# Nanobody substitutions against the PTS system oligo-beta-mannoside-specific EIIA component

The target was the PTS system oligo-beta-mannoside-specific EIIA component from the Terrabacteria group.

Target sequence: MGELERVAFQIIAAVGEARSCYVEAIHAAKEHDFGRAQELMDKGEQEFYRGHDAHTGLIQREAGGDPIAMNLMLAHAEDQLMSAETFRAVAVELIDMCKCLPEA

Starting nanobody, numbered sequentially rather than by an antibody scheme: QVQLVESGGGLVRPGGSLRLSCAASGSSSIFNAMGWYRQAPGKQRELVARIFKNGNATYADSVKGRFTISRDNAKNAVYLQMNSLKPEDTAVYYCNAFEMGIGLEEYWGQGTQVTVSS

Predicted starting complex, target first:
């Protein structure tokens, strides 16, 4: 596996874990366990930053004069990074909505 | 306008200690994460330590046990206590912060030089 594919896979794996945490956080909020929901959101952010850091490494390499040839795996890593960022924002809103709902 | 200003860099002998500070201005909210990166000559910038709003911290393997990151949420400040310094720690150290809004906003300081040399 080439270096760029390894980094792309690393991004995809880290942000996939972040999304998993965000989904679990929403599940906890639906059960009105907002303490656990916050812990899962925090964990998801830590996983997201790992993916962000790997992506920043590629940006730094390109800025240093070493162009990166785009391929489908890198394009996929980019879309997964943006997906996780957006999903986090949506999860925050959904958890806030759960706080406004009465417990059954 | 968010601005991050580092201080505390300098020249120190191997085995010595330094404490880096970073103060933020222009933000009315507490940052979601703050941290330190470093860049040695000819190398890419690397994460040294990151601390989250809840106090949890992560460290690069090369600094675990020697460096301690902390933050003061009231001042929107972050600190890096660097002990048992080695020549390999020589680098420009950059303060970094993340703010949660609609998207993730990332801020960088200008950097402070740390030189570990006999």
């Amino acid at each position: 596996m080439g270096e760029l594919e390894r980094v792309a896979f690393q991004i995809i794996a880290a942000v996939g874990e972040a999304r998993s945490c965000y989904v679990e956080a929403i599940h906890a909020a639906k059960e009105h366990d907002f303490g656990r929901a916050q812990e899962l959101m925090d964990k998801g952010e830590q996983e997201f930053y790992r993916g962000h850091d790997a992506h920043t490494g590629l940006i730094q390499r390109e800025a240093g004069g070493d162009p990166i040839a785009m391929n489908l795996m890198l394009a996929h890593a980019e879309d997964q990074l943006m997906s996780a960022e957006t999903f986090r924002a949506v999860a925050v809103e959904l958890i806030d909505m759960c706080k406004c709902l009465p417990e059954a | 306008q968010v601005q991050l200003v580092e201080s505390g860099g300098g020249l120190v002998r191997p085995g010595g200690s330094l404490r880096l500070s970073c103060a933020a201005s222009g933000s009315s909210s507490i940052f979601n994460a703050m941290g330190w990166y470093r860049q040695a000559p000819g190398k890419q910038r690397e994460l040294v330590a990151r601390i989250f709003k809840n106090g949890n911290a992560t460290y690069a393997d090369s600094v675990k046990g020697r460096f301690t990151i902390s933050r003061d949420n009231a001042k929107n400040a972050v600190y890096l206590q660097m002990n048992s310094l080695k020549p390999e720690d020589t680098a420009v150290y950059y303060c970094n912060a993340f703010e949660m809004g609609i998207g993730l906003e990332e801020y960088w300081g200008q950097g402070t030089q740390v030189t570990v040399s006999s």

Every structure and every effect on binding described here was computed, not measured.

## Mutant 1

The binder received valine in place of Phe52 and glutamate in place of Thr58, both in CDR2. Phe52 had rested against target Gln46 and Tyr49, while Thr58 had no consistent partner. Predicted affinity was higher, and this became the working design.

Val52 kept only the Gln46 contact, and Glu58 grazed target Gln46 and Arg50. Binder Tyr37 and Glu106 gained packing against target Asp53 and His52, respectively. Removing the ring may have let the surfaces settle together, but neither substitution could be credited alone.

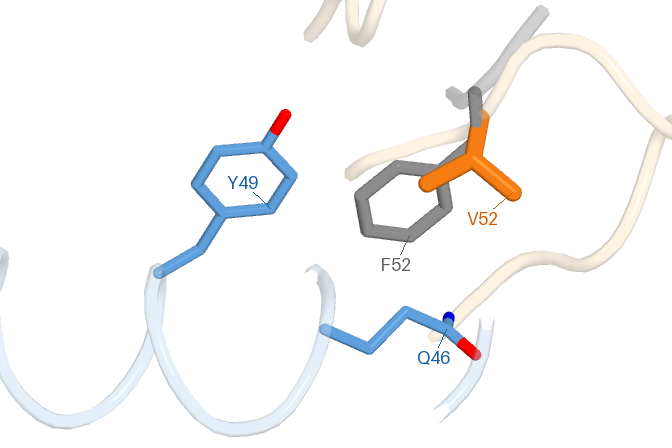
Valine (orange) in place of binder Phe52 (gray), with target Gln46 and Tyr49 (blue). These views use one predicted model apiece and draw its polar contacts as dashes; the discussion ignores those that don't recur across predictions.

## Mutant 2

Aspartate in place of Asn32 (CDR1) came with tyrosine in place of Phe98 (CDR3). Asn32 had brushed target Glu45, Tyr49 and Arg88, and Phe98 had packed against target Tyr49 and His52. The pair was predicted to be deleterious and was dropped.

Tyr98 kept that packing and added a hydrogen bond to target Asp53, but Asp32 sat close to target Glu45. Binder Val52 and Met100 also lost contacts. Repulsion between the two carboxylates may have outweighed the new bond.

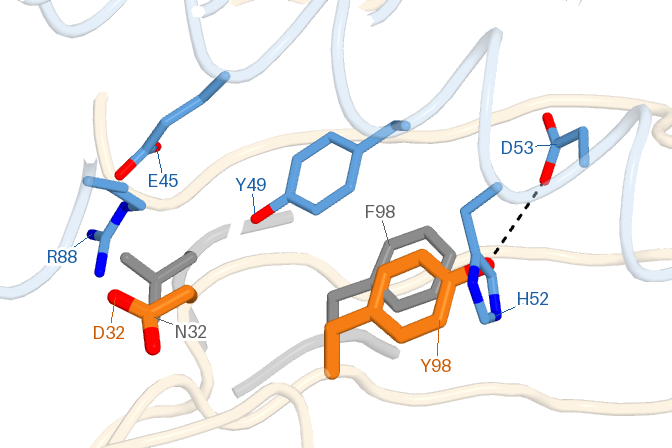
Aspartate in place of binder Asn32 and tyrosine in place of Phe98, with target Glu45, Tyr49, His52 and Asp53.

## Mutant 3

Threonine went in place of Gly103, a CDR3 residue that only skimmed target Glu85. The substitution was predicted to be neutral, so glycine stayed. Thr103 packed against Glu85, but that contact apparently added little in this design.

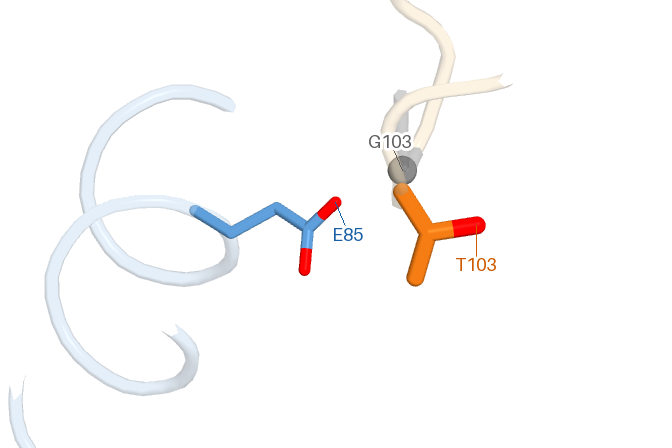
Threonine in place of binder Gly103, beside target Glu85.

## Mutant 4

The same position, lightly touching target Glu85, took glutamate in place of Gly103. Predicted affinity was essentially unchanged, and the working design stood. Glu103 hardly met Glu85, which probably spared it a penalty for their like charges.

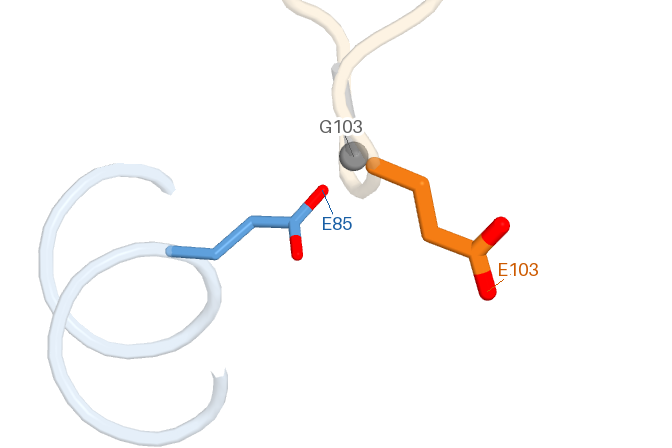
Glutamate in place of binder Gly103, beside target Glu85.

## Mutant 5

CDR3 received isoleucine in place of Gly101 and histidine in place of Glu106. The Gly101 backbone had hydrogen-bonded to target Arg88, while Glu106 had both packed against and hydrogen-bonded to target His52. The pair was expected to hurt badly and was discarded.

No reliable bound structure emerged, so contacts could not explain the loss. A branched side chain may have distorted the loop, or histidine may have been a poor partner for His52.

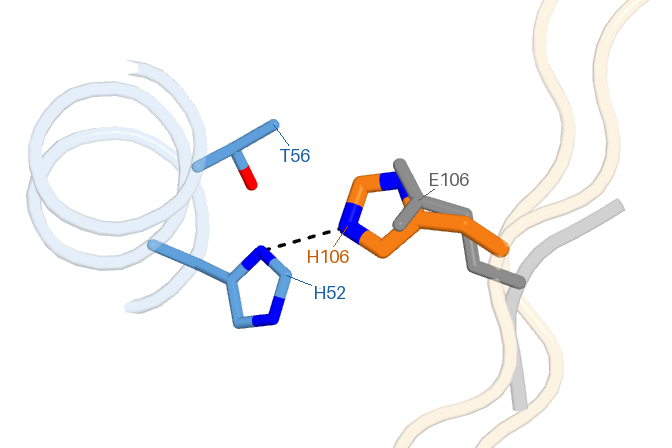
Histidine in place of binder Glu106, with target His52 and Thr56.

## Mutant 6

Leucine was tried in place of Val52, whose CDR2 side chain lay against target Gln46. It was expected neither to help nor to hurt, and valine remained. Leu52 reached target Asp42 and Tyr49 as well as Gln46, suggesting that extra packing from this position was worth little.

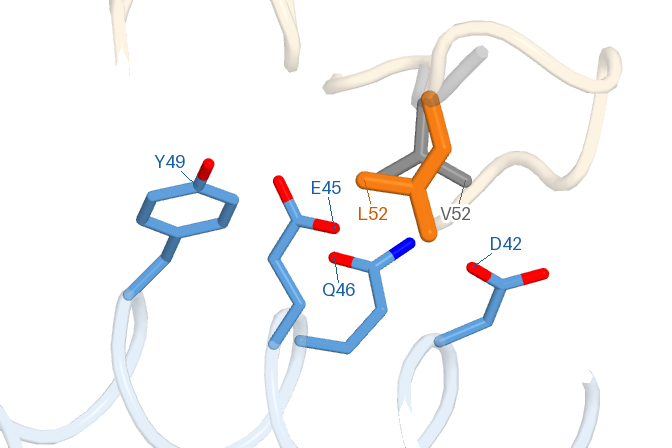
Leucine in place of binder Val52, with target Asp42, Glu45, Gln46 and Tyr49.

## Mutant 7

This mutant carried tryptophan in place of Met100 in CDR3. The methionine had packed against target Phe48, Tyr49 and Arg88, with a backbone hydrogen bond to Arg88. The substitution was predicted to be beneficial and entered the working design.

Trp100 covered the same residues, extended to target Glu45 and Glu85, and hydrogen-bonded to Tyr49. Binder Leu104 also reached Tyr49, although the backbone bonds from positions 100 and 101 to Arg88 were lost. The broad indole probably suited this patch of aromatic rings and long charged side chains, offering both a flat packing surface and a hydrogen-bond donor.

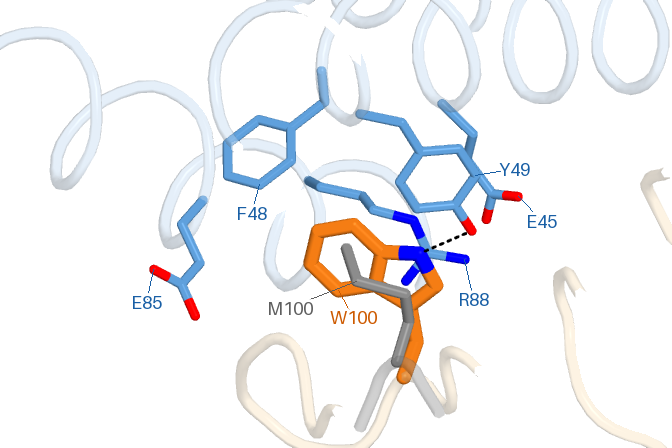
Tryptophan in place of binder Met100, with target Glu45, Phe48, Tyr49, Glu85 and Arg88.

## Mutant 8

Tyrosine in place of Asn32 was combined with aspartate in place of Glu58. Asn32 had grazed target Glu45, Tyr49 and Arg88, and Glu58 by now formed a salt bridge with target Arg50. Predicted affinity was much lower, so neither was kept.

Tyr32 packed against target Tyr49, while binder Trp100 lost both its packing and its hydrogen bond there. Asp58 made no lasting contact. The new ring may have displaced Trp100, and aspartate was plausibly too short for the bridge. New contacts elsewhere, including target Gln60 and Met82, did not compensate.

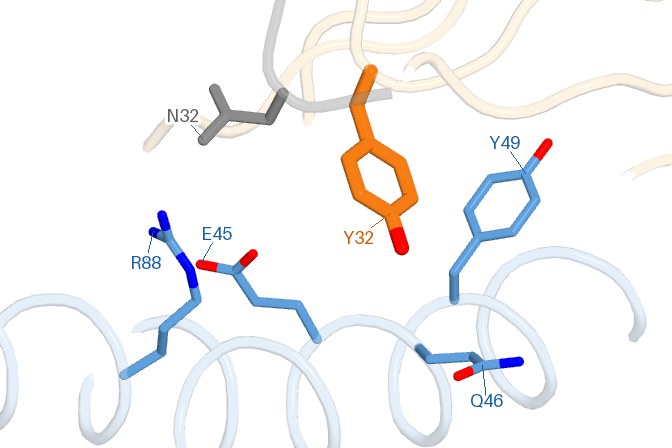
Tyrosine in place of binder Asn32, with target Glu45, Gln46, Tyr49 and Arg88.

## Mutant 9

CDR3 took tyrosine in place of Phe98 and valine in place of Leu104. Both old residues had contacted target Tyr49 and His52; Leu104 had also packed against target Phe48 and made a backbone hydrogen bond to Glu85. The pair was predicted to be neutral and was not adopted.

Tyr98 added hydrogen bonds to target His52 and Asp53, while binder Glu106 switched its bond from His52 to target Thr56. Val104 held Phe48 and Glu85 but missed Tyr49 and His52, and binder Trp100 lost its Tyr49 packing. Gains and losses may have cancelled. The tolerance of Tyr98 here also pointed toward Asp32 as the problem in mutant 2.

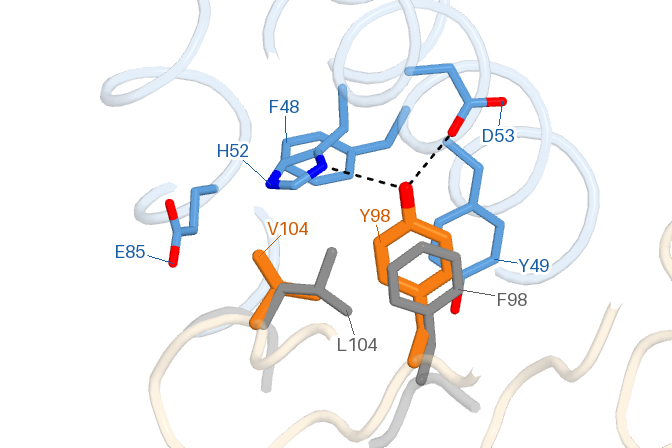
Tyrosine in place of binder Phe98 and valine in place of Leu104, with target Phe48, Tyr49, His52, Asp53 and Glu85.

## Mutant 10

Tyrosine went in place of Ile102, a CDR3 residue in faint contact with target Glu85 and Ala89. Predicted affinity hardly moved, and isoleucine stayed. Tyr102 merely brushed Ala89, so the larger ring apparently found little to pack against.

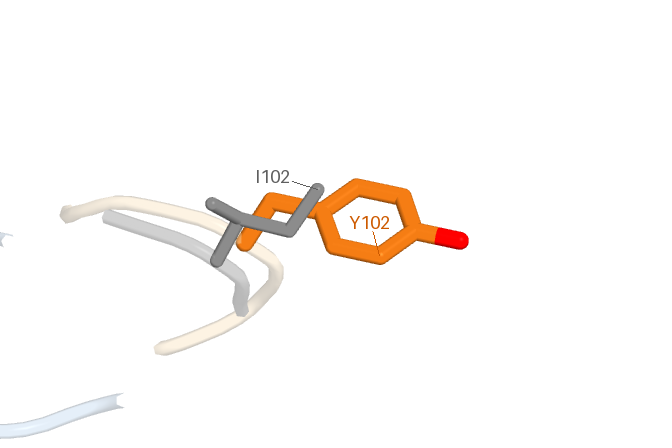
Tyrosine in place of binder Ile102, with no target residue near enough to show.

## Mutant 11

Leucine in place of Ile102 accompanied tyrosine in place of Leu104. Ile102 had skimmed target Glu85 and Ala89, while Leu104 had nestled against target Phe48, Tyr49 and His52, its backbone bonded to Glu85. The combination was expected to hurt and was set aside.

Leu102 remained peripheral. Tyr104 kept Phe48, His52 and the backbone bond, but neither it nor binder Trp100 packed against Tyr49. Binder Glu58 also came near the like-charged target Asp53. The bulkier residue at 104 may have shifted the fit, though it was not tested alone.

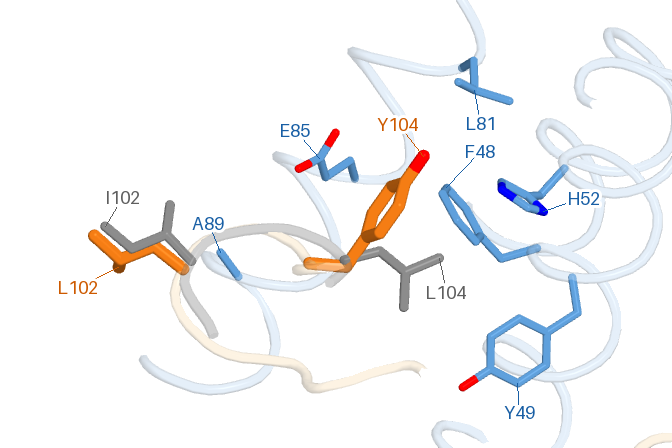
Leucine in place of binder Ile102 and tyrosine in place of Leu104, with target Phe48, Tyr49, His52, Glu85 and Ala89.

## Mutant 12

The substitutions were histidine in place of Phe98 and methionine in place of Trp100. Phe98 had lain against target Tyr49 and His52, and Trp100 had spanned target Glu45, Phe48, Tyr49, Glu85 and Arg88. Together they were predicted to be strongly deleterious, and the working design stood.

His98 kept only Tyr49, while Met100 gave up Glu45, Glu85 and the hydrogen bond to Tyr49. Binder Leu104 also lost Phe48 and Tyr49. Undoing mutant 7 probably explained part of the drop, and a smaller, more polar ring at 98 may have loosened the cluster further.

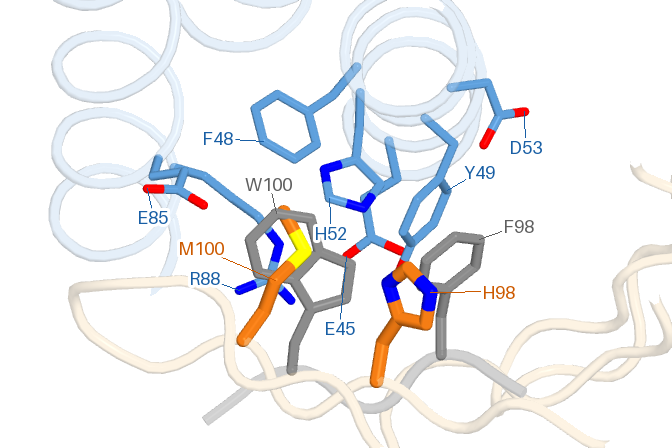
Histidine in place of binder Phe98 and methionine in place of Trp100, with target Glu45, Phe48, Tyr49, His52, Glu85 and Arg88.

## Mutant 13

Histidine in place of Asn32 was paired with leucine in place of Trp100. Asn32 had lightly touched target Glu45, Tyr49 and Arg88, all of which Trp100 covered along with Phe48 and Glu85. Predicted affinity was far lower, and both were discarded.

The complex could not be modelled reliably, leaving no contacts to interpret. Leucine lacks the indole's area and hydrogen-bond donor, and a ring at 32 may have added crowding.

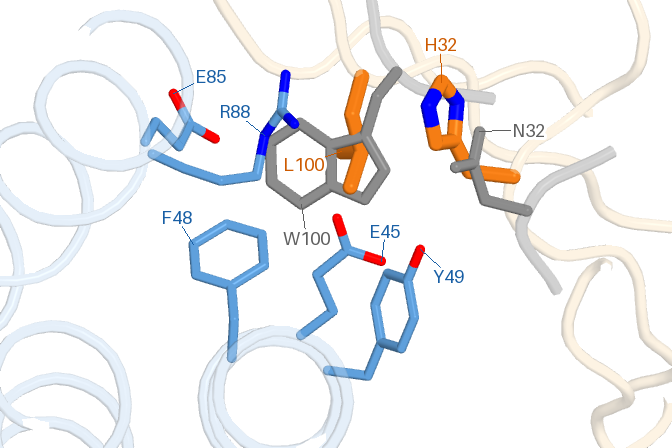
Histidine in place of binder Asn32 and leucine in place of Trp100, with target Glu45, Phe48, Tyr49, Glu85 and Arg88.

## Mutant 14

Leucine was put in place of Glu106, the CDR3 residue that lay against target His52 and hydrogen-bonded to it. This was expected to hurt greatly, so glutamate stayed.

Leu106 scarcely reached His52, and binder Trp100 lost its packing against target Tyr49. A leucine side chain cannot hydrogen-bond, so this single substitution suggested that position 106 needed a polar group.

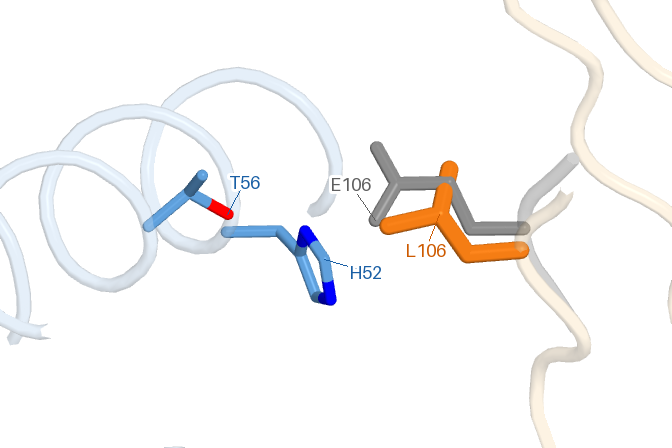
Leucine in place of binder Glu106, with target His52 and Thr56.

## Mutant 15

CDR1 received aspartate in place of Ala33, whose methyl group had sat against target Tyr49. The substitution was predicted to be severely deleterious and was dropped.

No trustworthy binding arrangement was found, so the cause remained uncertain. A larger, charged group pressed against the aromatic ring would probably be costly both to fit and to strip of water.

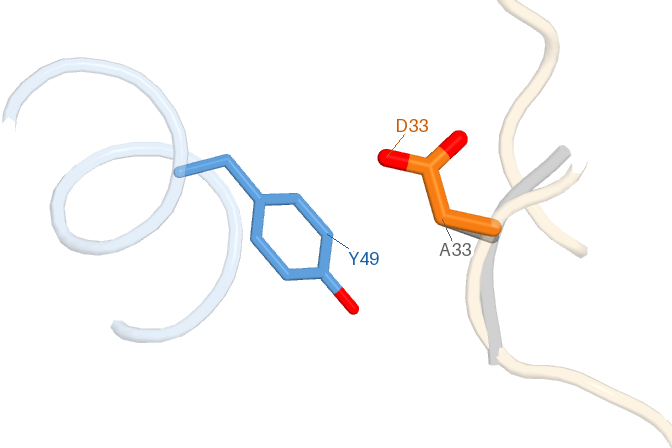
Aspartate in place of binder Ala33, beside target Tyr49.

## Mutant 16

Isoleucine went in place of Leu104, which had contacted target Phe48, Tyr49 and His52 and bonded through its backbone to Glu85. Predicted affinity was about the same, and leucine was retained.

Ile104 traded packing against His52 for packing against Glu85 and kept the rest. An aliphatic side chain of equal size seemed to serve equally well.

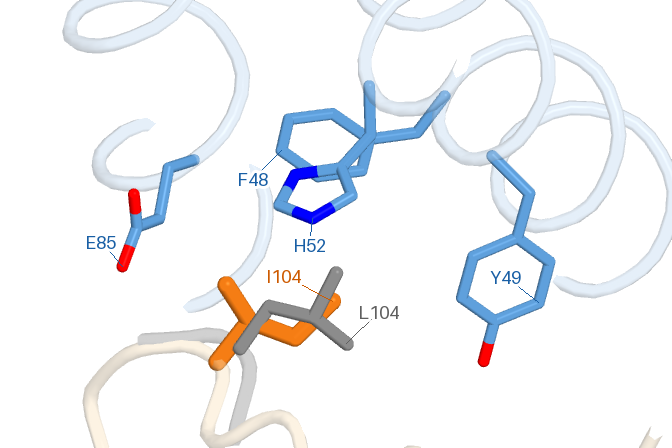
Isoleucine in place of binder Leu104, with target Phe48, Tyr49, His52 and Glu85.

## Mutant 17

Arginine in place of Glu58 came with asparagine in place of Leu104. Glu58 had formed the salt bridge to target Arg50, and Leu104 had engaged target Phe48, Tyr49, His52 and Glu85. The pair was expected to hurt substantially and was not carried forward.

Arg58 only grazed target Gln46 and Arg50, and Asn104 retained just a faint contact with Glu85. The binder's framework picked up contacts through Gln44, Arg45 and Leu47, hinting at a shifted pose. Either the charge reversal or the lost hydrophobic packing could have been responsible, and perhaps both were.

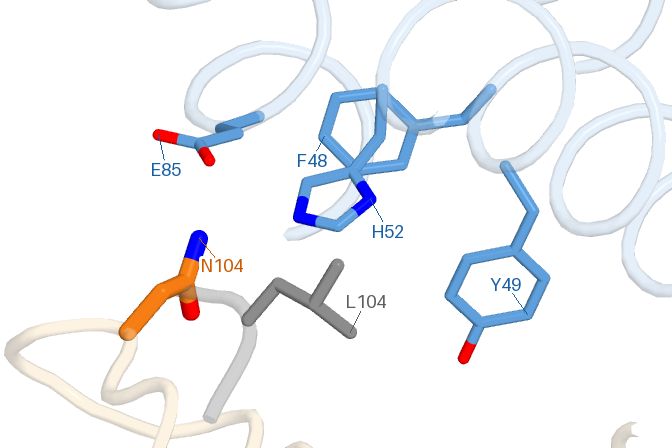
Asparagine in place of binder Leu104, with target Phe48, Tyr49, His52 and Glu85.

## Mutant 18

Threonine was again tried in place of Gly103, which still only brushed target Glu85. Predicted affinity was higher, and the substitution joined the working design.

Thr103 packed against Glu85, just as in the neutral mutant 3. The two backgrounds differed only by binder Trp100, which also touched Glu85 and may have made the threonine's packing more useful. The contacts alone did not explain the difference.

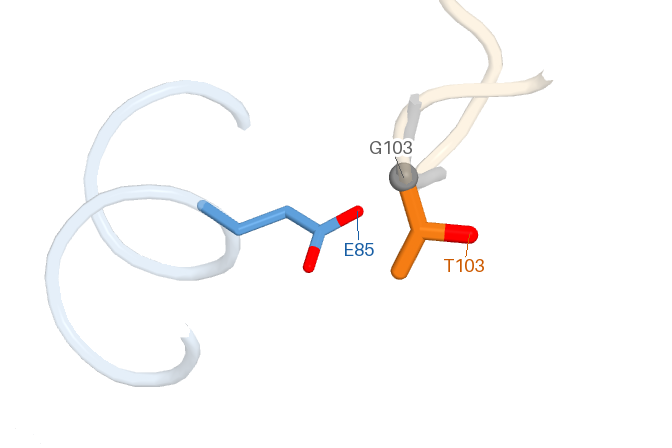
Threonine in place of binder Gly103, next to target Glu85.

## Mutant 19

CDR3 took arginine in place of Ile102, which had made glancing contact with target Glu85 and Ala89. The substitution was predicted to be highly deleterious and was rejected.

Arg102 only skimmed Glu85, without a salt bridge. Binder Trp100 lost its packing against target Tyr49, but it had also done so in the neutral mutant 9, so contacts gave no full explanation. Since tyrosine was tolerated at 102, charge seemed a likelier cause than size.

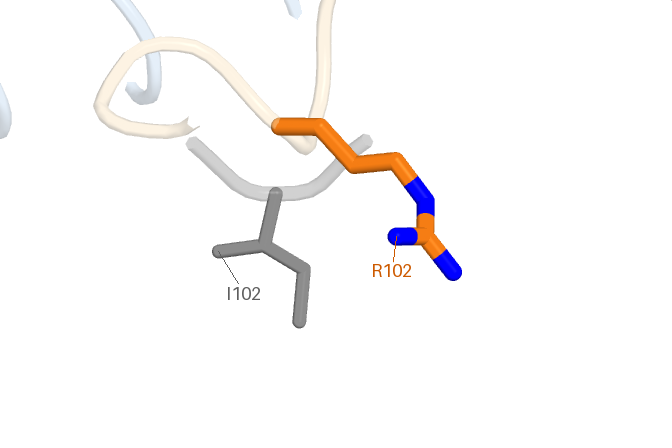
Arginine in place of binder Ile102, with the old binder laid onto the new pose and no target residue near enough to show.

## The final design and what the target favored

The best design was mutant 18, whose predicted affinity was far higher than the starting nanobody's and whose interface was modelled with confidence. It carried valine in place of Phe52, glutamate in place of Thr58, tryptophan in place of Met100 and threonine in place of Gly103.

Final sequence: QVQLVESGGGLVRPGGSLRLSCAASGSSSIFNAMGWYRQAPGKQRELVARIVKNGNAEYADSVKGRFTISRDNAKNAVYLQMNSLKPEDTAVYYCNAFEWGITLEEYWGQGTQVTVSS

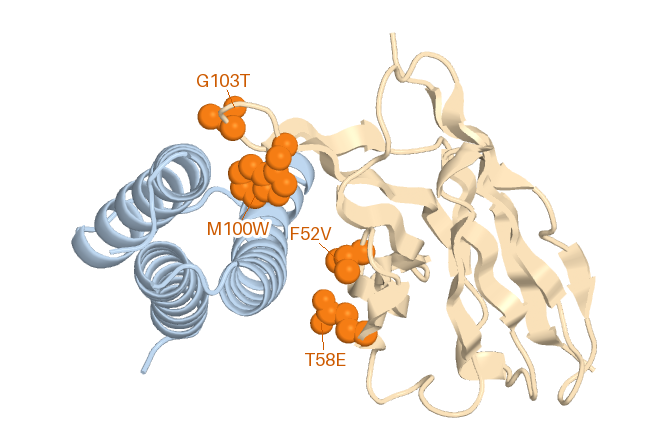
The whole final complex, with the target pale blue, the binder pale orange and the substituted side chains as orange spheres.

The predictions favored a hydrophobic cluster over Phe48, Tyr49 and His52 on the target's helical surface. In the binder, that meant tryptophan at 100, phenylalanine or possibly tyrosine at 98, leucine or isoleucine at 104, and a small alanine at 33. Threonine at 103 was expected to help once Trp100 was present. Position 52 accepted valine or leucine, and 102 accepted isoleucine or tyrosine.

Around that cluster, the predictions favored matched polar partners, most clearly binder Glu106 with target His52. Binder Glu58 paired with target Arg50, though it was never varied alone. Binder Tyr37 and Arg50 held target Asp53, and binder Asn54 bonded to target Asp42, but those positions went untested.

The single substitutions to avoid, by these predictions, were aspartate at 33, arginine at 102 and leucine at 106. Paired substitutions argued, less firmly, against an acid or a ring at 32, a shorter or positive residue at 58, a smaller one at 100, histidine at 98 or 106, isoleucine at 101, and asparagine or tyrosine at 104.